User: A phenylalanine sits on a strand of the target, with aspartates nearby. The protein is the biotin carboxyl carrier subunit of acetyl-CoA carboxylase from Bacillaceae, and the binder is a nanobody. How do they meet?

Target: MKIITSTIAGIVSDVLVEKADAVKKGQEVVIIESMKMHIPIESEGEGIVSEVKVDKGDFINDGDVLLVLE

Starting nanobody: QVQLQESGGGLVQAGGSLRLSCAASAAISSFKWIGWYRQAPGKERAAAAAAFSNGLTVAADSVKGRFTISRDNAKNTVYLQMNSLKPEDTAVYYCAALDFGFGRLHYWGQGTQVTVSS

Folding the sequences together gives this model.
């Protein structure tokens, strides 16, 4: 089991995956609006998305869980 | 279950200031975050600003530097101080909170109108 966390605080601009999607290492999975930029968060590993912990428009803090992979 | 009650909306001239209040029926420390969304005429509801349970705050780029969120834990109230208001800030402002322990369960207020005239 692996968690994908935000590396920045901001607002979720887009969620690019959903439960049951397969993701690859380096794949962009969530876009965060921060510092007047849209910053992609990349998956650090591969796996199947077991849970999406955020929605577009959510406020997110540094270190908050975005996805759970299995 | 959790009620959020906004107040402080109204009509204000461009360049002016307004403070919105959101009173919660539960301790605001029990939310992962509590904050504000806004919906301008003809637009989708968009995030404005929020305070996290650990005291950190986040604001949308469009309002950063002009809007400040703060909290009064004793009153279970969060405030949105809006300075240097522009006509494009005209919107219905909704208080919203994300609960711990229920996943992505969101609570919403009824909304308060803010109108900024030129």
């Amino acid at each position: 089991m692996k968690i994908i966390t935000s590396t920045i605080a901001g607002i979720v601009s887009d969620v690019l995956v959903e439960k049951a999607d397969a993701v690859k290492k380096g794949q962009e999975v969530v876009i965060i609006e921060s510092m007047k930029m849209h910053i992609p968060i990349e998956s650090e590993g591969e796996g199947i998305v077991s849970e999406v912990k955020v929605d577009k428009g959510d406020f997110i803090n540094d270190g908050d869980v975005l996805l759970v992979l299995e | 279950q959790v009620q959020l009650q906004e107040s402080g909306g109204g009509l204000v001239q461009a360049g002016g200031s307004l403070r919105l209040s959101c009173a919660a029926s539960a301790a605001i420390s029990s939310f992962k975050w509590i904050g504000w969304y806004r919906q301008a005429p003809g637009k989708e509801r968009a995030a404005a600003a929020a305070a996290f349970s650990n005291g950190l705050t986040v604001a949308a780029d469009s309002v950063k530097g002009r809007f400040t969120i703060s909290r009064d834990n004793a009153k279970n109230t969060v405030y949105l101080q809006m300075n240097s208001l522009k006509p494009e800030d005209t919107a219905v402002y909704y208080c919203a909170a994300l609960d711990f322990g229920f996943g992505r369960l969101h609570y919403w207020g009824q909304g308060t109108q803010v109108t900024v005239s030129s």

Model: Every structure and binding effect here is computed, with nothing measured. Numbering runs sequentially along each chain, without an antibody scheme.

That phenylalanine is target F59, surrounded by binder W33, Y37, A47, A50, F52 and V58. Binder K32 and R104 form salt bridges with target D64 and D55 respectively, and binder H106 hydrogen-bonds to target D58. Each step makes swaps in the best binder so far, the parent sequence, and is compared with it.

User: Suppose someone swaps in N54D, L56D and R104S. Is that an upgrade for binding?

Model: No, a predicted downgrade. The variant has no reliable placement, so its contacts are unknown. Serine cannot keep binder R104's salt bridge to target D55, and the new aspartates may be unwelcome near an acidic surface, but no swap is isolated.

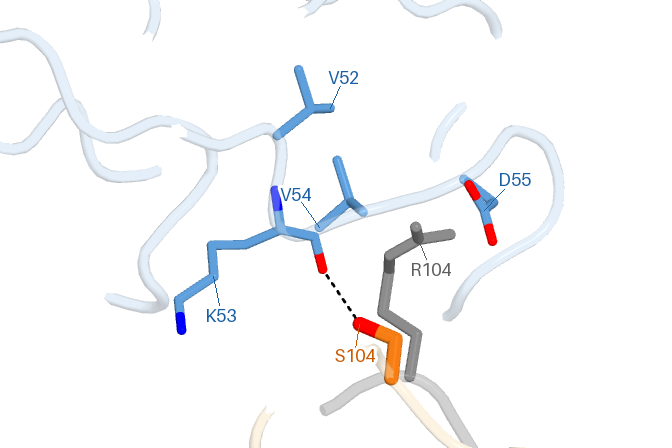
R104S beside target V52, K53, V54 and D55, with the old side chain gray, the new one orange and target residues blue. Throughout, dashed lines are the polar contacts of just the one model drawn; the description keeps to bonds found in a majority of the models.

User: Do K32I, F52I and R104T make this a better binder?

Model: No, a far worse one in the prediction, with no dependable pose. The swaps remove the charges paired with target D64 and D55, plus the ring lying against target F59, I60 and N61. Any of these losses could matter.

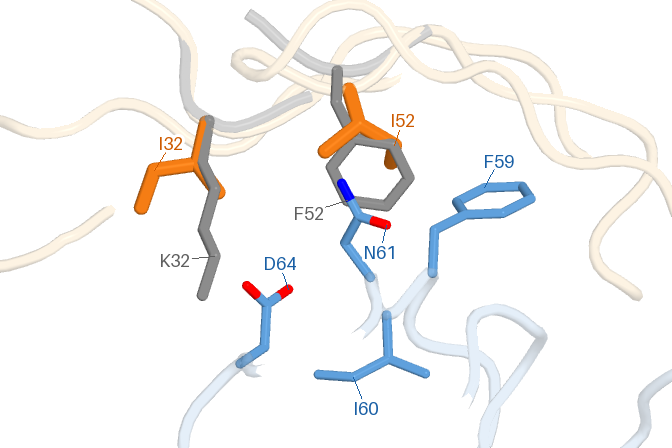
F52I and K32I near target F59, I60, N61 and D64, overlaid on the parent's pose.

User: Weaker or stronger: the binder with W33G?

Model: Much weaker, as modelled. Binder W33, in CDR1, rests against target F59 and hydrogen-bonds to its backbone. Glycine has no side chain to do either job, which probably explains why no convincing pose emerges.

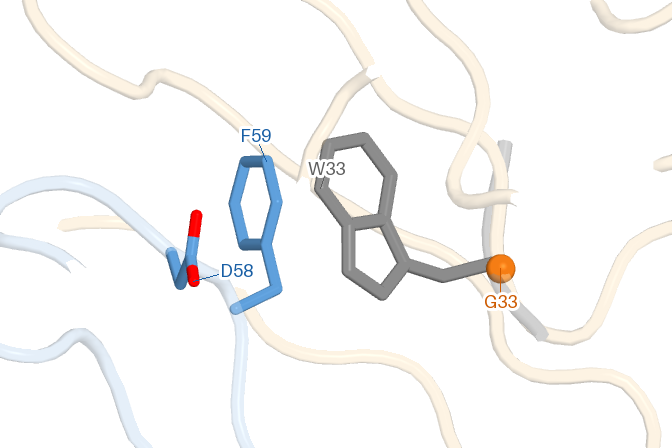
W33G near target D58 and F59, overlaid on the parent's pose.

User: What does K32R do to binding?

Model: Nothing notable; predicted binding holds steady. Arginine keeps the salt bridge to target D64, suggesting that either positive side chain serves. The parent sequence keeps lysine.

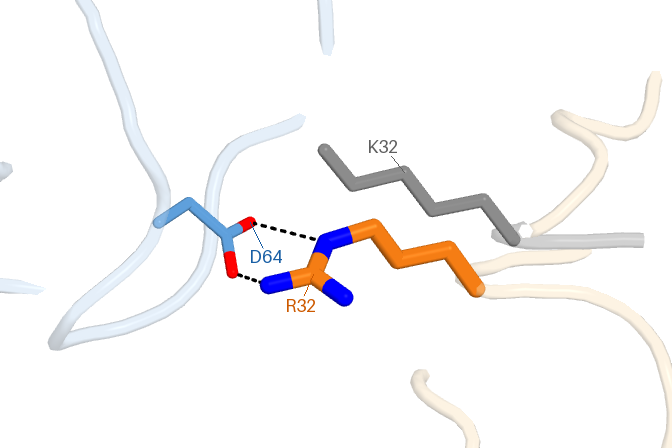
K32R beside target D64.

User: True or false: A59G makes the binder weaker.

Model: False; its computed binding hardly shifts. This CDR2 alanine only grazes target I11, and glycine grazes target I11 and E33. Some contacts elsewhere drop out, including binder H106's hydrogen bond, at no evident cost. The swap is not kept.

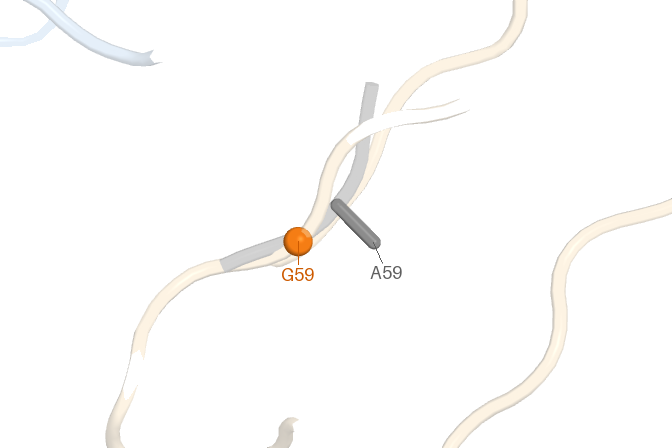
A59G, with no target residue close enough to draw.

User: Any binding penalty from L56V?

Model: None; it's a predicted bonus, and V56 enters the parent sequence. Leucine only brushes target N61, whereas valine nestles against it. Binder N54 gains a hydrogen bond to that same asparagine and binder V58 reaches target A9, though binder H106 loses its bond to target D58. The shorter side chain may let CDR2 settle closer.

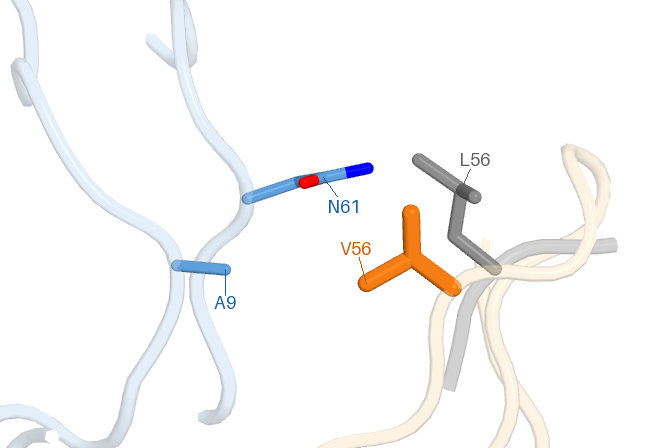
L56V beside target A9 and N61.

User: Would W33F, A50Y and R104Y together be an upgrade?

Model: No, a steep predicted downgrade, with no trustworthy pose. Binder W33 and A50 both touch target F59, so shrinking one and enlarging the other may spoil the fit. Tyrosine also lacks the charge of binder R104, which in this parent pairs with target D55 and D58.

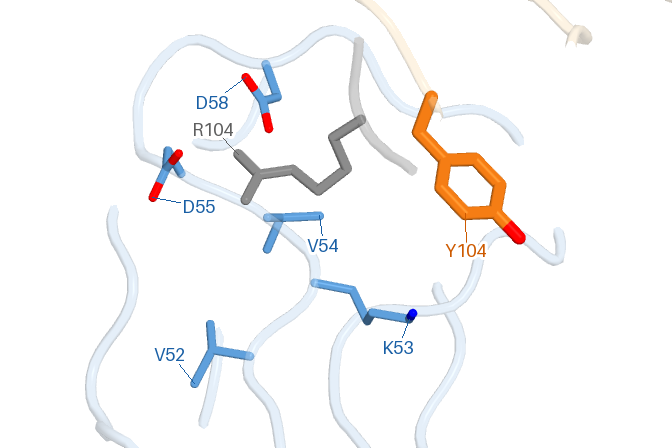
R104Y near target K53, V54, D55 and D58, overlaid on the parent's pose.

User: Do L98K, R104K and H106R make it a better binder?

Model: Yes, by prediction they do, and all are carried forward. In CDR3, R106 turns histidine's marginal contact with target D58 into a salt bridge. Binder K104 gives up that aspartate, keeps the bridge to target D55, and hydrogen-bonds to the backbone of target V52 instead of K53. Position 98 makes no lasting contact either way. Giving each aspartate its own partner plausibly helps, though the credit belongs to the set.

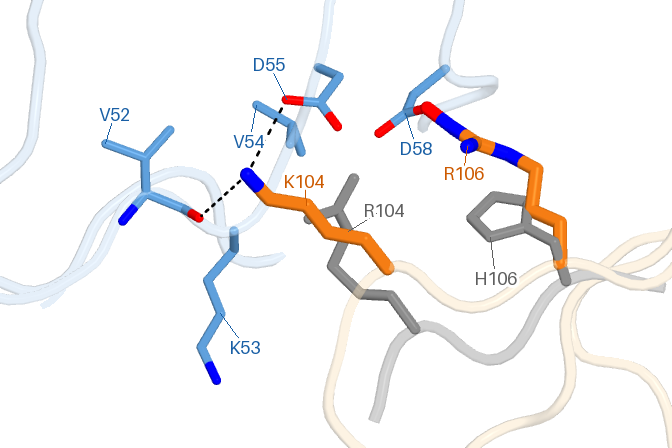
R104K and H106R with target V52, K53, V54, D55 and D58.

User: Weaker or stronger with K32R, F52W and N54D?

Model: Far weaker, the prediction says. Binder R32 and W52 keep their predecessors' partners, but binder D54 loses the hydrogen bond to target N61, and binder Y37 loosens against target G57. Since K32R alone is neutral in an earlier parent, suspicion falls on the bulkier ring or the added negative charge.

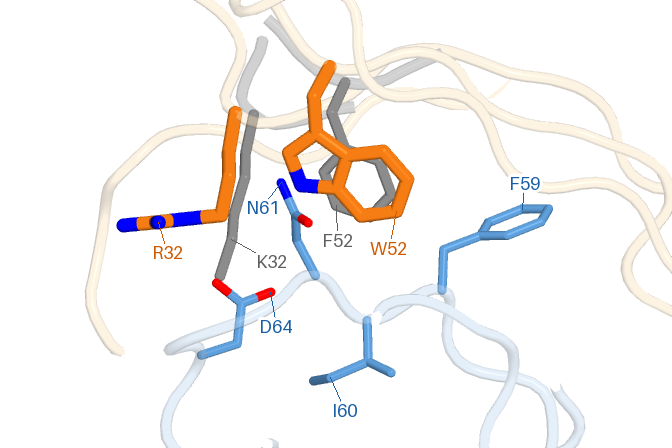
F52W and K32R with target F59, I60, N61 and D64.

User: What does W33I do to binding?

Model: It sharply weakens modelled binding. Isoleucine scarcely reaches target F59, and binder Y37 loses its close fit against target G57. A short, branched side chain seems unable to replace tryptophan's broad face.

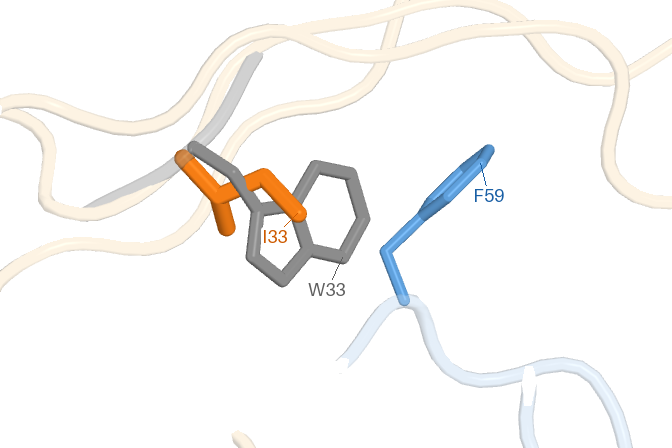
W33I beside target F59.

User: True or false: W33M weakens the binder.

Model: True, it is predicted to be weaker, though less drastically than with isoleucine or glycine. Binder Y37 loosens again, but methionine still lies against target F59. Its length and flexibility may recover part of what the ring provides.

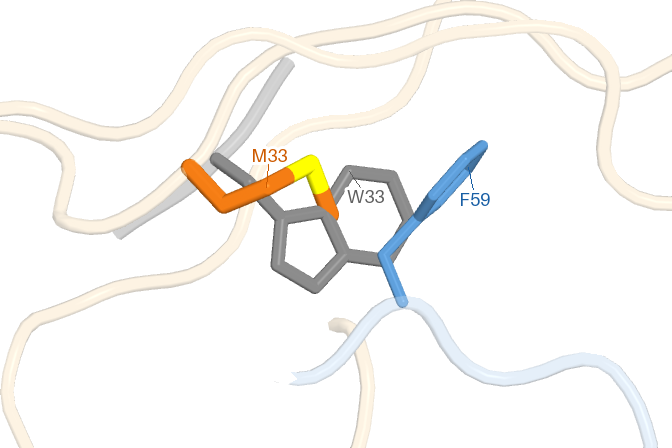
W33M beside target F59.

User: Any penalty from F102P, G103D and L105R?

Model: None; they bring a computed bonus and join the parent sequence. Binder position 102 only skims target K53 before and after, while 103 and 105 make no persistent contact. The contacts don't explain this gain.

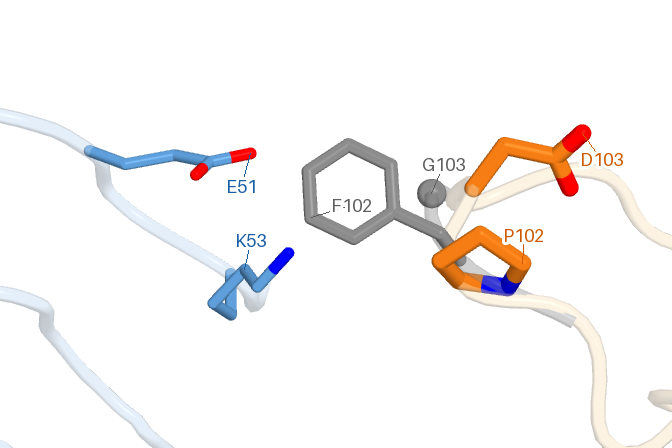
F102P and G103D near target E51 and K53.

User: Suppose V58W goes in. Is that an upgrade?

Model: No, a downgrade in predicted binding. Tryptophan covers target A9, G10, I11 and F59, just as valine does. Binder W33 and K98 gain hydrogen bonds, but the salt bridge to target D64, binder V56's contact with target N61 and binder D61's hydrogen bond to target E33 all go. The bulk may nudge the whole binder out of position.

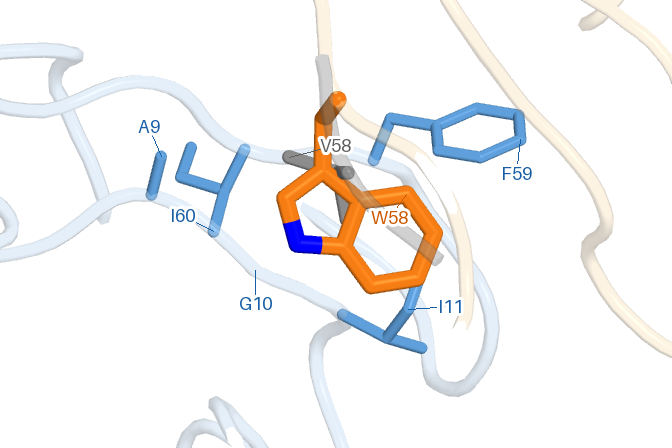
V58W with target A9, G10, I11, F59 and I60.

User: Do F52T, V56H and V58Y make a better binder?

Model: No, a much worse one as computed, and its placement is uncertain. The parent's side chains here form a hydrophobic CDR2 surface spanning target A9 to I11 and F59 to N61. Changing its shape and polarity at once probably breaks that fit.

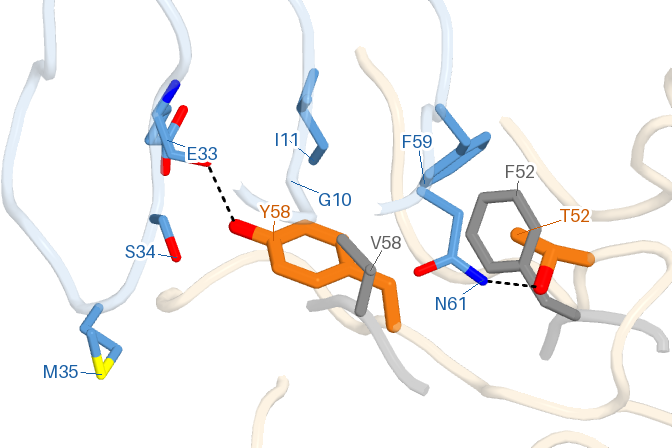
V58Y and F52T near target G10, I11, E33, M35, F59 and N61.

User: Weaker or stronger with F52A alone?

Model: Far weaker, by prediction. Alanine keeps contact with target N61 but loses target F59 and I60. Binder K32's salt bridge and V56's snug contact also disappear, so the phenyl ring appears both to cover the target and to support its neighbours.

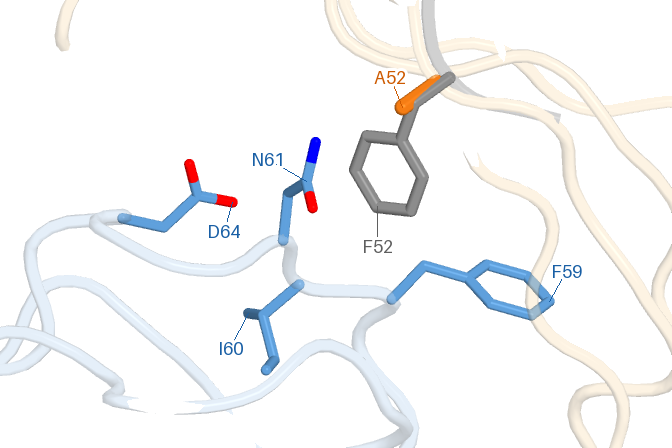
F52A with target F59, I60, N61 and D64.

User: What do K32R, F52Y and K104L do to binding?

Model: They greatly weaken predicted binding. Binder R32 keeps its bridge, and Y52 even adds hydrogen bonds to the target backbone. However, binder L104 loses the bridge to target D55 and the bond to target V52, and binder V56 slips from target N61. The lost charge is a plausible cause, though the new hydroxyl may also carry a cost.

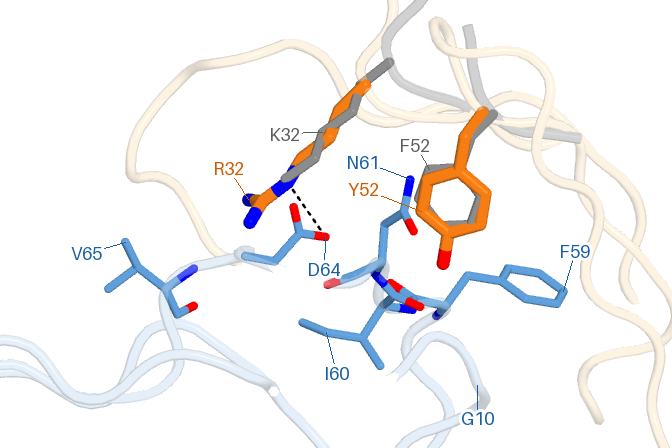
F52Y and K32R with target G10, F59, I60, N61 and D64.

User: True or false: P102G makes it a weaker binder.

Model: False; expected binding is about the same. Where proline only skims target K53, glycine's backbone hydrogen-bonds to it, perhaps a gain offset by a floppier loop. Proline stays.

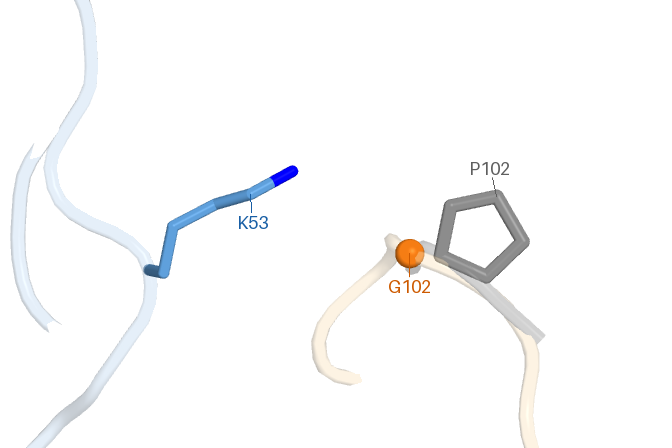
P102G beside target K53.

User: Any penalty from A50T, N54R and R106W?

Model: Yes, a heavy predicted penalty. Binder T50 still meets target F59, but binder R54 loses the hydrogen bond to target N61, and binder W106 leans on target D58 without a salt bridge. Binder V56 and K104 also shed contacts. The lost polar pairings may be responsible, but the swaps can't be separated.

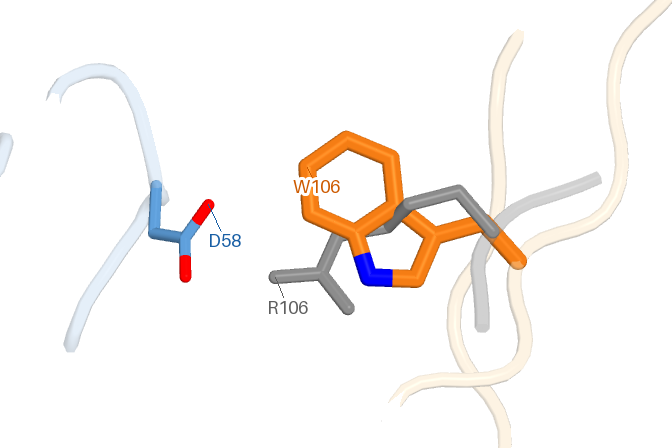
R106W beside target D58.

User: Which design comes out best, and what does this target want?

Model: The best carries L56V, L98K, F102P, G103D, R104K, L105R and H106R. It is predicted to bind far better than the start, with a confidently modelled interface.

Best design: QVQLQESGGGLVQAGGSLRLSCAASAAISSFKWIGWYRQAPGKERAAAAAAFSNGVTVAADSVKGRFTISRDNAKNTVYLQMNSLKPEDTAVYYCAAKDFGPDKRRYWGQGTQVTVSS

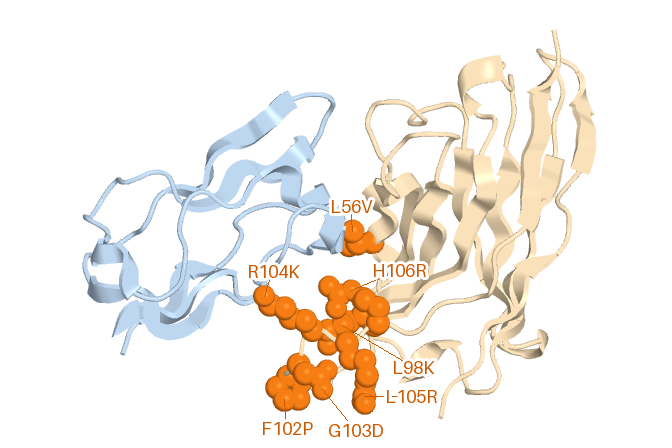
The whole final complex, target pale blue and binder pale orange, with side chains that differ from the start as orange spheres.

The predictions favor enclosing target F59 with tryptophan at binder position 33 and phenylalanine at 52, the choices best supported by single swaps. Binder Y37, A47 and A50 complete that enclosure, and binder D61 holds target E33 and K36, though none is tested alone. Compact valines suit binder positions 56 and 58, with N54 nearby hydrogen-bonding to target N61.

Around that core, they favor positive partners for the target's aspartates: binder lysine or arginine at 32 for D64, lysine at 104 for D55, and arginine at 106 for D58. The evidence for needing those charges comes from combined swaps.

They disfavor shrinking the binder's aromatics at 33 and 52 or adding bulk at 58. Combinations that strip the positive charges or put aspartate near target N61 also fare poorly, and extra hydrogen bonds are no guarantee of stronger predicted binding.